# Mutating a nanobody against a Roadblock/LC7 domain

How can a binder cover a greasy surface while satisfying the acidic side chains and exposed backbone beside it? That is the problem posed by this site on a Roadblock/LC7 domain-containing protein from a Nitrosopumilaceae archaeon.

Target sequence: MLSLLPAQITETLDKECAKWLKRSNVIFIRVLNPLGRPVSGGFKDKAPKMSKEREKTLFSQLRLDSTMRKEFNEYLGELDYTIAKRKKMTVISVPITDYLVVVAVKNEENAKKLAEKLIIKFGKIFA

Starting nanobody: QVQLVESGGGLVQPGRSLRLSCAASGYISNYNYLAWYRQAPGKQRELVASILRFGITGYADSVKGRFTISRDNGKNTVYLQMNSLKPEDTAVYYCNVGSGTYWGQGTQVTVSS

In silico complex, binder last:
Amino acid sequence: MLSLLPAQITETLDKECAKWLKRSNVIFIRVLNPLGRPVSGGFKDKAPKMSKEREKTLFSQLRLDSTMRKEFNEYLGELDYTIAKRKKMTVISVPITDYLVVVAVKNEENAKKLAEKLIIKFGKIFA
Amino acid sequence: QVQLVESGGGLVQPGRSLRLSCAASGYISNYNYLAWYRQAPGKQRELVASILRFGITGYADSVKGRFTISRDNGKNTVYLQMNSLKPEDTAVYYCNVGSGTYWGQGTQVTVSS
């Protein structure tokens, strides 16, 4: 069952995402609900390279991937984060409660530390 | 499968303390979200306290400063220390592991003079 976030939580998420977008190497940050729909964040450049339809597909796939990995939680433990290194960017996905925080960065040399920072910052908001 | 059993509830006078325990059959260290919820008669279940990975904790405004959630991975147990209890804390308290995946049966806490 999907429930709406309280307005004060959404405002806090927006403020935190805005801080992340000020980082020079961040391309986008999104907070996705259980259905893969963005509830906060956005892209740094106002003219993204892909259509809004392609963006929806990307986030739906990232959400689905995170959800599918839950199948083995009993045997492997819950997922802390994933890091996907691509030729053009690194995509970091961090599940927190039923939400997924996704950030894309260029030239990131310490994605693990960045993922852990996302856990701390967004975990405090959802706690 | 993780089975959860709450204990430590009871009838206490206002101002007193209780410590709730939630014993788990599986390893709680495998899960990123551990929480206590409560449900008073005629009300919806509400989040009371949560503990996430890296020791991140959160509390409902009505209990902040009075309640403390903790975990002991070695004993495979989640705790809720409840201090300065008030009549409005009266409820069935539930342990939750895995963001709604596993629930205990609940333990009754009644705060009454």

All structures and binding changes here are a model's predictions, not measurements. Numbering is sequential along each chain, without an antibody scheme. Target residues are labelled as such; all others are the nanobody's.

Initially, the nanobody's first binding loop, CDR1, lies along the target loop around Glu78, while CDR2 meets the target helix bearing Ile119 and Ile120. Each design mutates the best design so far, and only improvements carry forward.

## Serine in place of Leu52

Leu52 in CDR2 rests against target Gly123 and Ala127. With serine there, predicted binding is greatly diminished. No reliable binding arrangement emerges, probably because small, polar serine cannot cover this nonpolar spot.

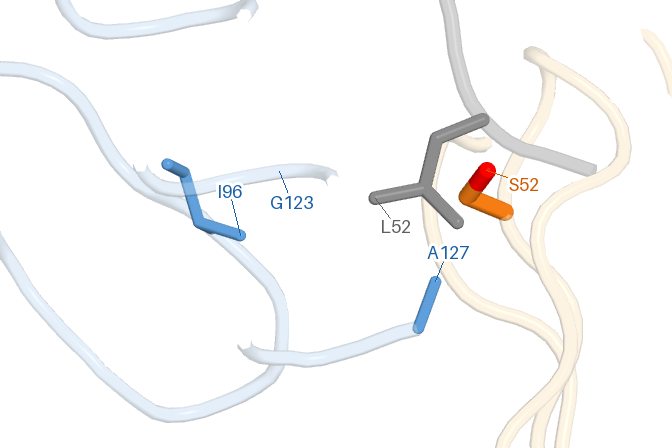
Serine in place of Leu52, with the old side chain gray, the new one orange, and target Ile96, Gly123 and Ala127 blue. Throughout, dashed lines are the polar contacts of just the one model drawn; some don't hold up in repeat predictions, and the text doesn't count them.

## Isoleucine in place of Leu52

Isoleucine offers the same target patch a differently branched side chain. It seems inconsequential for predicted binding, so leucine stays. Isoleucine keeps target Gly123 but loses Ala127, while the nanobody's Tyr102 gains a hydrogen bond to target Glu74. Similar hydrophobic bulk apparently suffices.

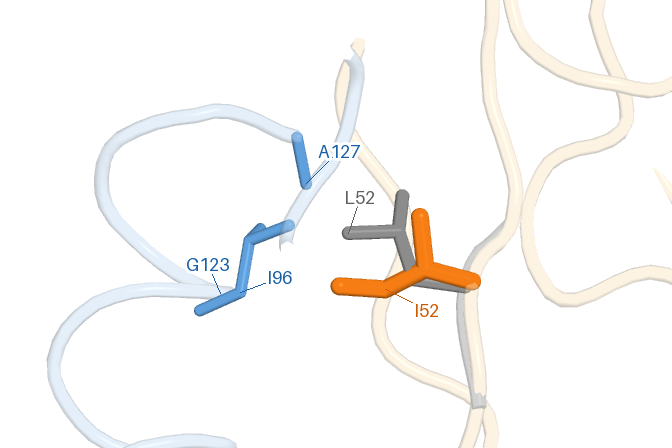
Isoleucine in place of Leu52, beside target Gly123 and Ala127.

## Leucine in place of both Arg53 and Thr57

In CDR2, Arg53 forms a salt bridge with target Asp80, hydrogen-bonds to the backbone of target Asp80 and Pro95, and touches target Ile119. Thr57 grazes target Ala127. Scoring the pair suggests poorer binding, with no dependable placement. Losing arginine's polar bonds is a plausible cause, though neither mutation is isolated.

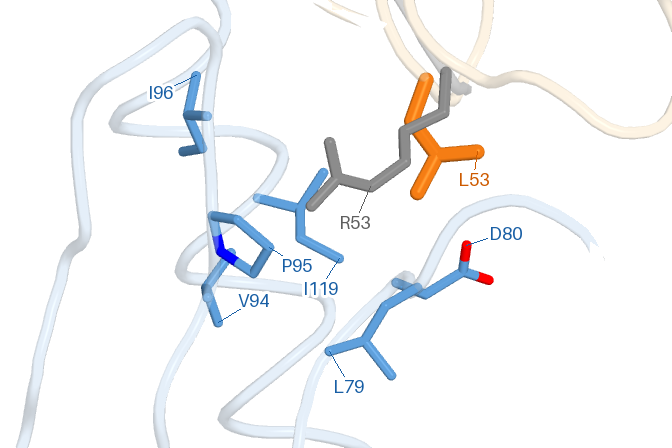
Leucine in place of Arg53, beside target Asp80, Pro95 and Ile119.

## Arginine in place of Tyr33, isoleucine in place of Ser99

Tyr33 in CDR1 lies against target Thr97; Ser99 in CDR3 skims target Thr97 and Asp98. Against the best design so far, this variant wins on predicted affinity, and both mutations are kept. Ile99 now presses against target Thr97, while Arg33 brushes target Glu78 and Thr97. Closer CDR3 packing or positive charge near an acidic surface could be responsible.

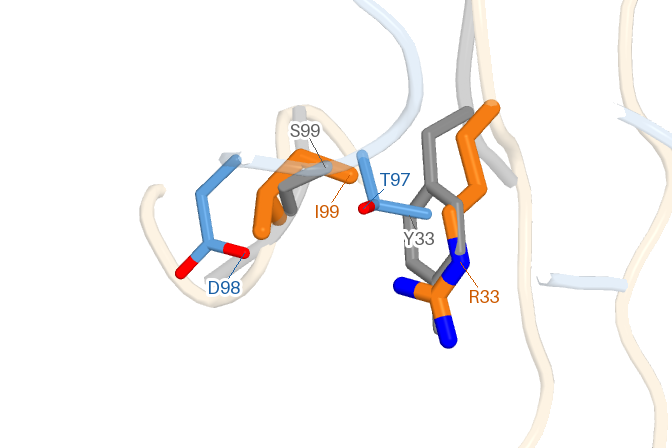
Arginine in place of Tyr33 and isoleucine in place of Ser99, beside target Thr97 and Asp98.

## Glycine in place of Phe54

Phe54 in CDR2 covers target Glu116, Ile119 and Ile120. In the glycine mutant, modelled binding falls sharply. The complex becomes uncertain, likely because glycine uncovers the helix and loosens the loop.

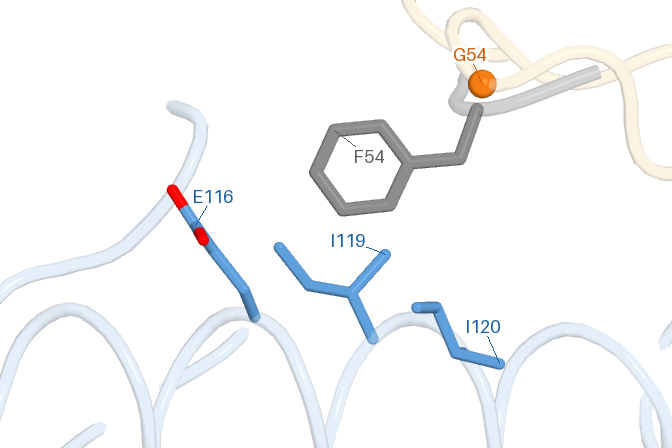
Glycine in place of Phe54, overlaid on the earlier pose beside target Glu116, Ile119 and Ile120.

## Lysine in place of Ser50, leucine in place of Ile99

Ser50 in CDR2 just reaches target Ala127, and Ile99 contacts target Thr97. Together, the mutations seem highly unfavorable to predicted binding. With no trustworthy structure, this design alone cannot show which is responsible.

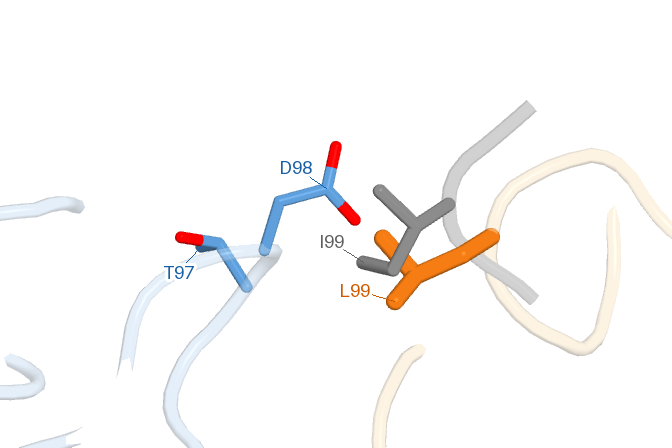
Leucine in place of Ile99, beside target Thr97 and Asp98.

## Methionine in place of Ile56

Ile56 in CDR2 sits on target Ile120, Gly123 and Lys124. Scoring methionine suggests much poorer binding. The nanobody finds no convincing position; perhaps the helix needs isoleucine's compact shape as well as its hydrophobicity.

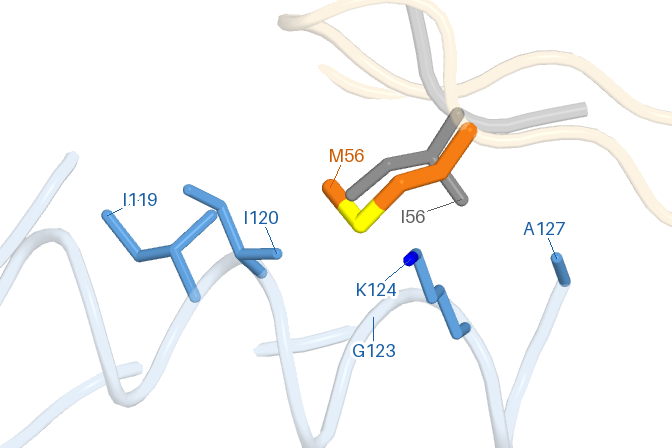
Methionine in place of Ile56, beside target Ile120, Gly123 and Lys124.

## Glutamate in place of Asn30

Asn30 in CDR1 touches target Gly77 and shares a backbone hydrogen bond with target Glu78. The glutamate variant loses heavily on predicted affinity. Its placement is unreliable, possibly through repulsion from target Glu74 and Glu78.

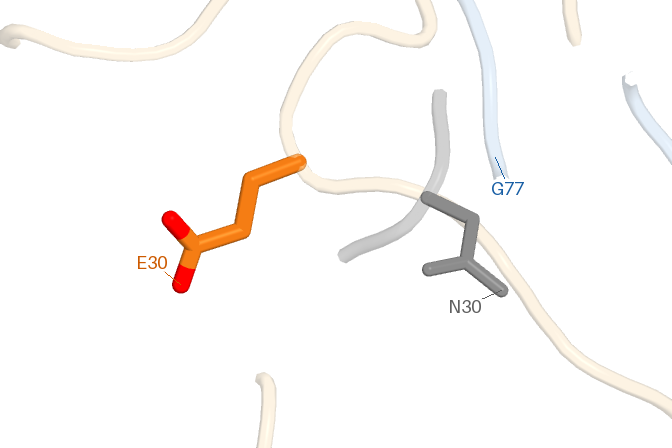
Glutamate in place of Asn30, overlaid on the earlier pose beside target Gly77.

## Lysine in place of Ser50

Ser50, at the edge of target Ala127, now changes alone. Computed binding is severely diminished, and no clear pose forms. Lysine, perhaps too long and charged for this space, is enough to explain the earlier paired loss; leucine's effect at position 99 remains unknown.

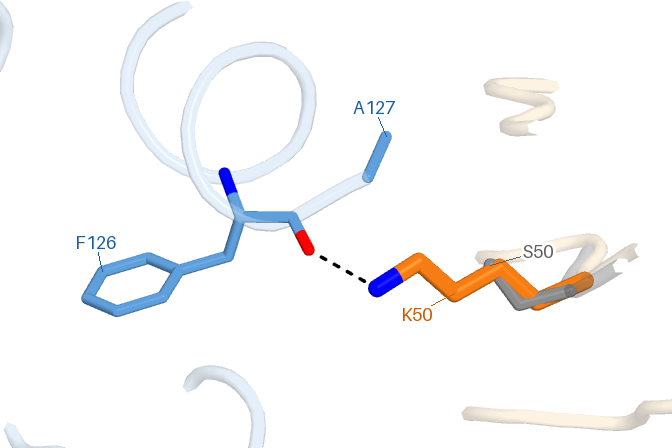
Lysine in place of Ser50, beside target Phe126 and Ala127.

## Glycine in place of Arg53, glutamate in place of Gly98

Arg53 bonds to target Asp80 and Pro95, while Gly98 in CDR3 grazes target Glu78. This combination seems strongly unfavorable to predicted binding. The arrangement is unresolved; lost arginine bonds and repulsion between glutamates could each contribute.

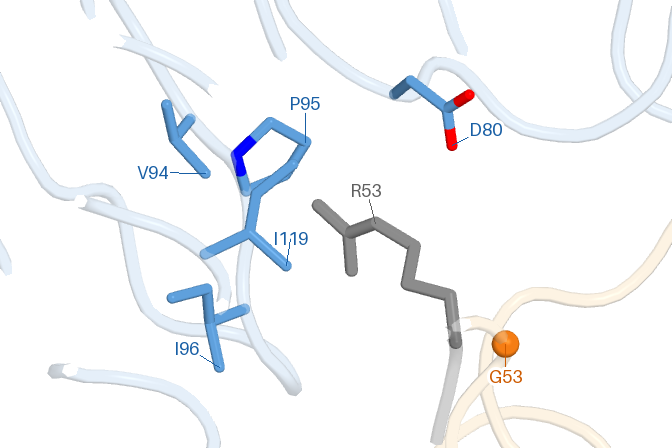
Glycine in place of Arg53, overlaid on the earlier pose beside target Asp80, Pro95 and Ile119.

## Tyrosine in place of Asn30

Asn30 lies along target Gly77 and Glu78. Scoring tyrosine suggests essentially unchanged binding, so asparagine stays. Tyr30 preserves both contacts and also reaches target Glu74. A backbone bond needs no particular side chain, and this tolerance of bulk points to charge as glutamate's problem.

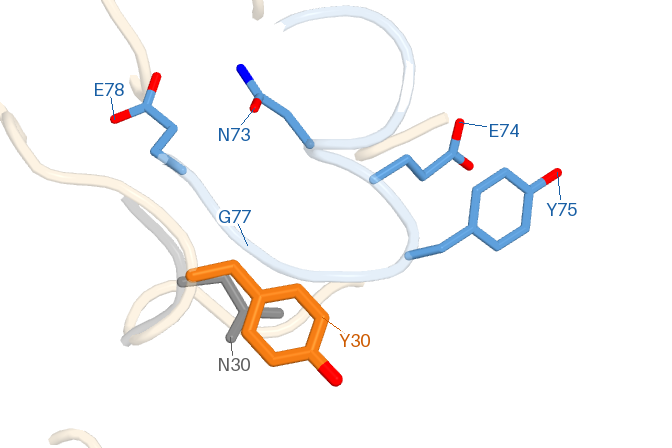
Tyrosine in place of Asn30, beside target Glu74, Gly77 and Glu78.

## Methionine in place of Ser50, histidine in place of Gly98

These small residues lightly touch target Ala127 and Glu78, respectively. Against the best design so far, the variant loses on predicted affinity. Yet Met50 settles against target Ala127, and His98 contacts target Asn73 and hydrogen-bonds to target Glu78. Leu52 loses target Ala127, so crowding may outweigh the added contacts.

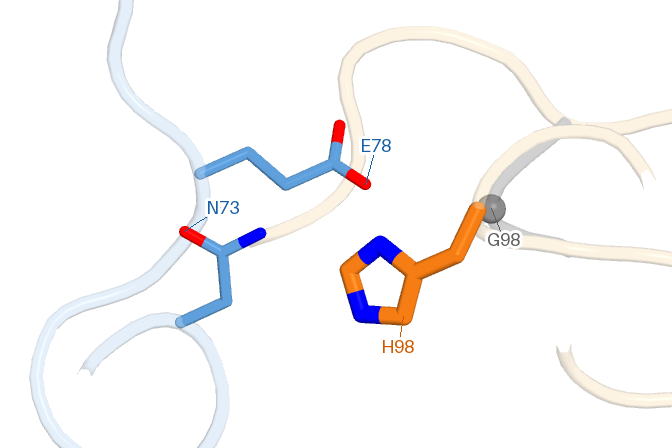
Histidine in place of Gly98, beside target Asn73 and Glu78.

## Threonine in place of Ile99, aspartate in place of Thr101

In CDR3, Ile99 leans on target Thr97, while Thr101 has no consistent partner. The double mutant's predicted binding is enhanced, and both mutations carry forward. Thr99, branched like isoleucine, keeps that contact and adds a hydrogen bond to target Asp98. This may offset Asp101 lying near the like-charged target Glu78, although their contributions are not separated.

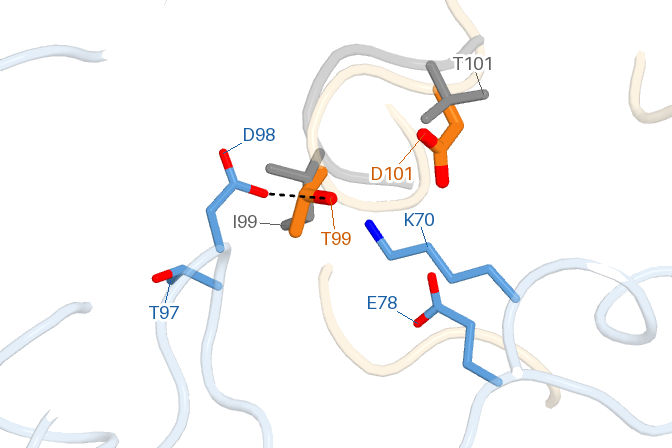
Threonine in place of Ile99 and aspartate in place of Thr101, beside target Lys70, Glu78, Thr97 and Asp98.

## Tryptophan in place of Arg53, methionine in place of Phe54

Arg53 pairs with target Asp80, and Phe54 covers the target helix. Replacing both seems very unfavorable to computed binding. No credible complex results, plausibly because tryptophan cannot form the salt bridge and methionine lacks the broad ring.

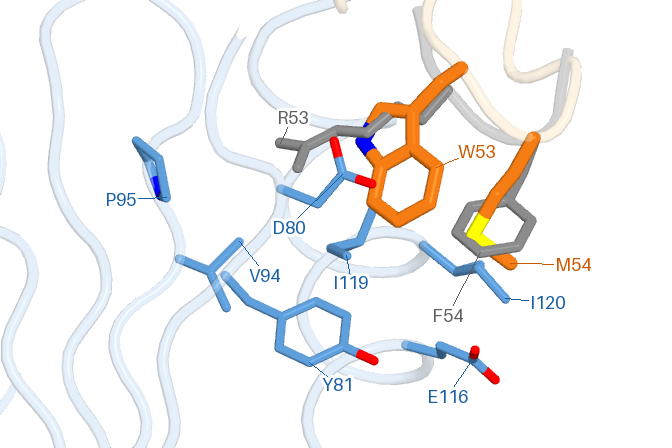
Tryptophan in place of Arg53 and methionine in place of Phe54, beside target Asp80, Ile119 and Ile120.

## Lysine in place of Tyr31, isoleucine in place of Leu52

Tyr31 in CDR1 rests on target Glu78, and Leu52 on target Gly123 and Ala127. Scoring these mutations suggests far poorer binding. The nanobody shifts: Lys31 meets target Thr97 and the like-charged target Lys70, while Asn30 and Asn32 lose their backbone bonds to target Glu78. Since Ile52 alone is neutral in the starting design, Lys31 is the likelier cause.

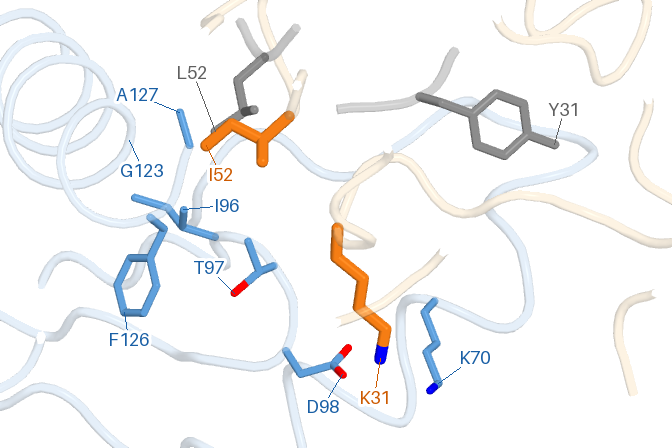
Lysine in place of Tyr31 and isoleucine in place of Leu52, beside target Lys70, Thr97, Gly123 and Ala127.

## Isoleucine in place of Leu52, leucine in place of Ile56

Leu52 and Ile56 meet over target Gly123. This variant loses badly on predicted affinity. Leu56 keeps the same partners and Ile52 drops only target Ala127, as it does alone, so contacts do not explain the loss. Together with the methionine result, it hints that shape matters at position 56.

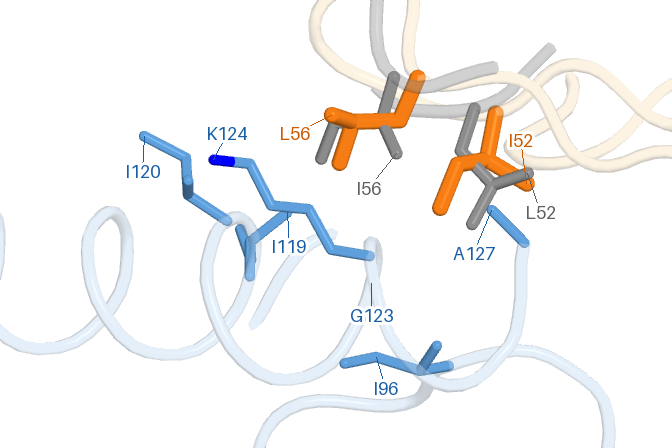
Isoleucine in place of Leu52 and leucine in place of Ile56, beside target Ile120, Gly123 and Lys124.

## Tyrosine in place of Gly100

Gly100 in CDR3 makes no lasting target contact. With tyrosine, predicted binding is enhanced, and the mutation is kept. Tyr100 only brushes target Asp98, but Arg33 now rests against target Thr97. The benefit may be indirect, perhaps through a steadier loop.

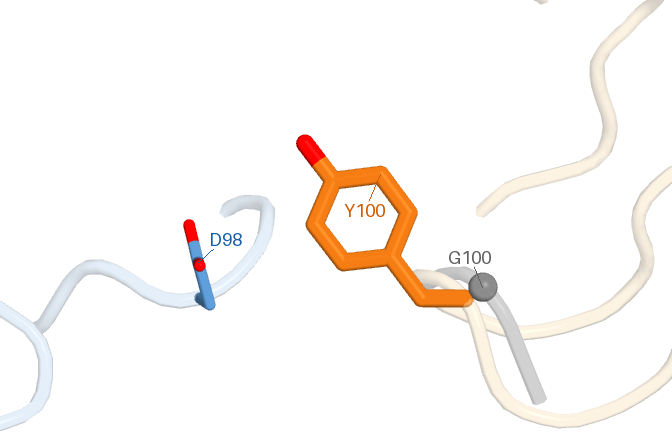
Tyrosine in place of Gly100, beside target Asp98.

## What this target wants from a binder

The best design overall carries arginine in place of Tyr33, threonine in place of Ser99, tyrosine in place of Gly100 and aspartate in place of Thr101. Its interface is confidently modelled, and its predicted binding far exceeds the starting nanobody's.

Final sequence: QVQLVESGGGLVQPGRSLRLSCAASGYISNYNRLAWYRQAPGKQRELVASILRFGITGYADSVKGRFTISRDNGKNTVYLQMNSLKPEDTAVYYCNVGTYDYWGQGTQVTVSS

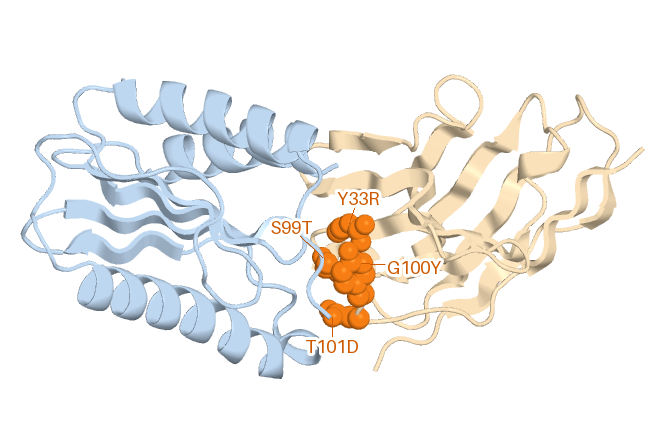
The final complex, with the target pale blue, the nanobody pale orange and the mutated side chains as orange spheres.

The predictions favor preserving CDR2: a branched hydrophobic residue at 52, phenylalanine at 54 and specifically isoleucine at 56 against the target helix, with Arg53 bonding to target Asp80 and nearby backbone. In CDR1, they favor keeping Tyr31 and the backbone bonds from positions 30 and 32 to target Glu78.

Predicted gains lie around target Thr97 and Asp98, with a branched, hydrogen-bonding threonine at 99 and tyrosine at 100, accompanied by Arg33 and Asp101. Only Tyr100's benefit is isolated.

The predictions disfavor stripping down the CDR2 side chains, placing glutamate at 30 or lysine at 50 and probably 31, and enlarging 50 and 98 together, even when that adds contacts.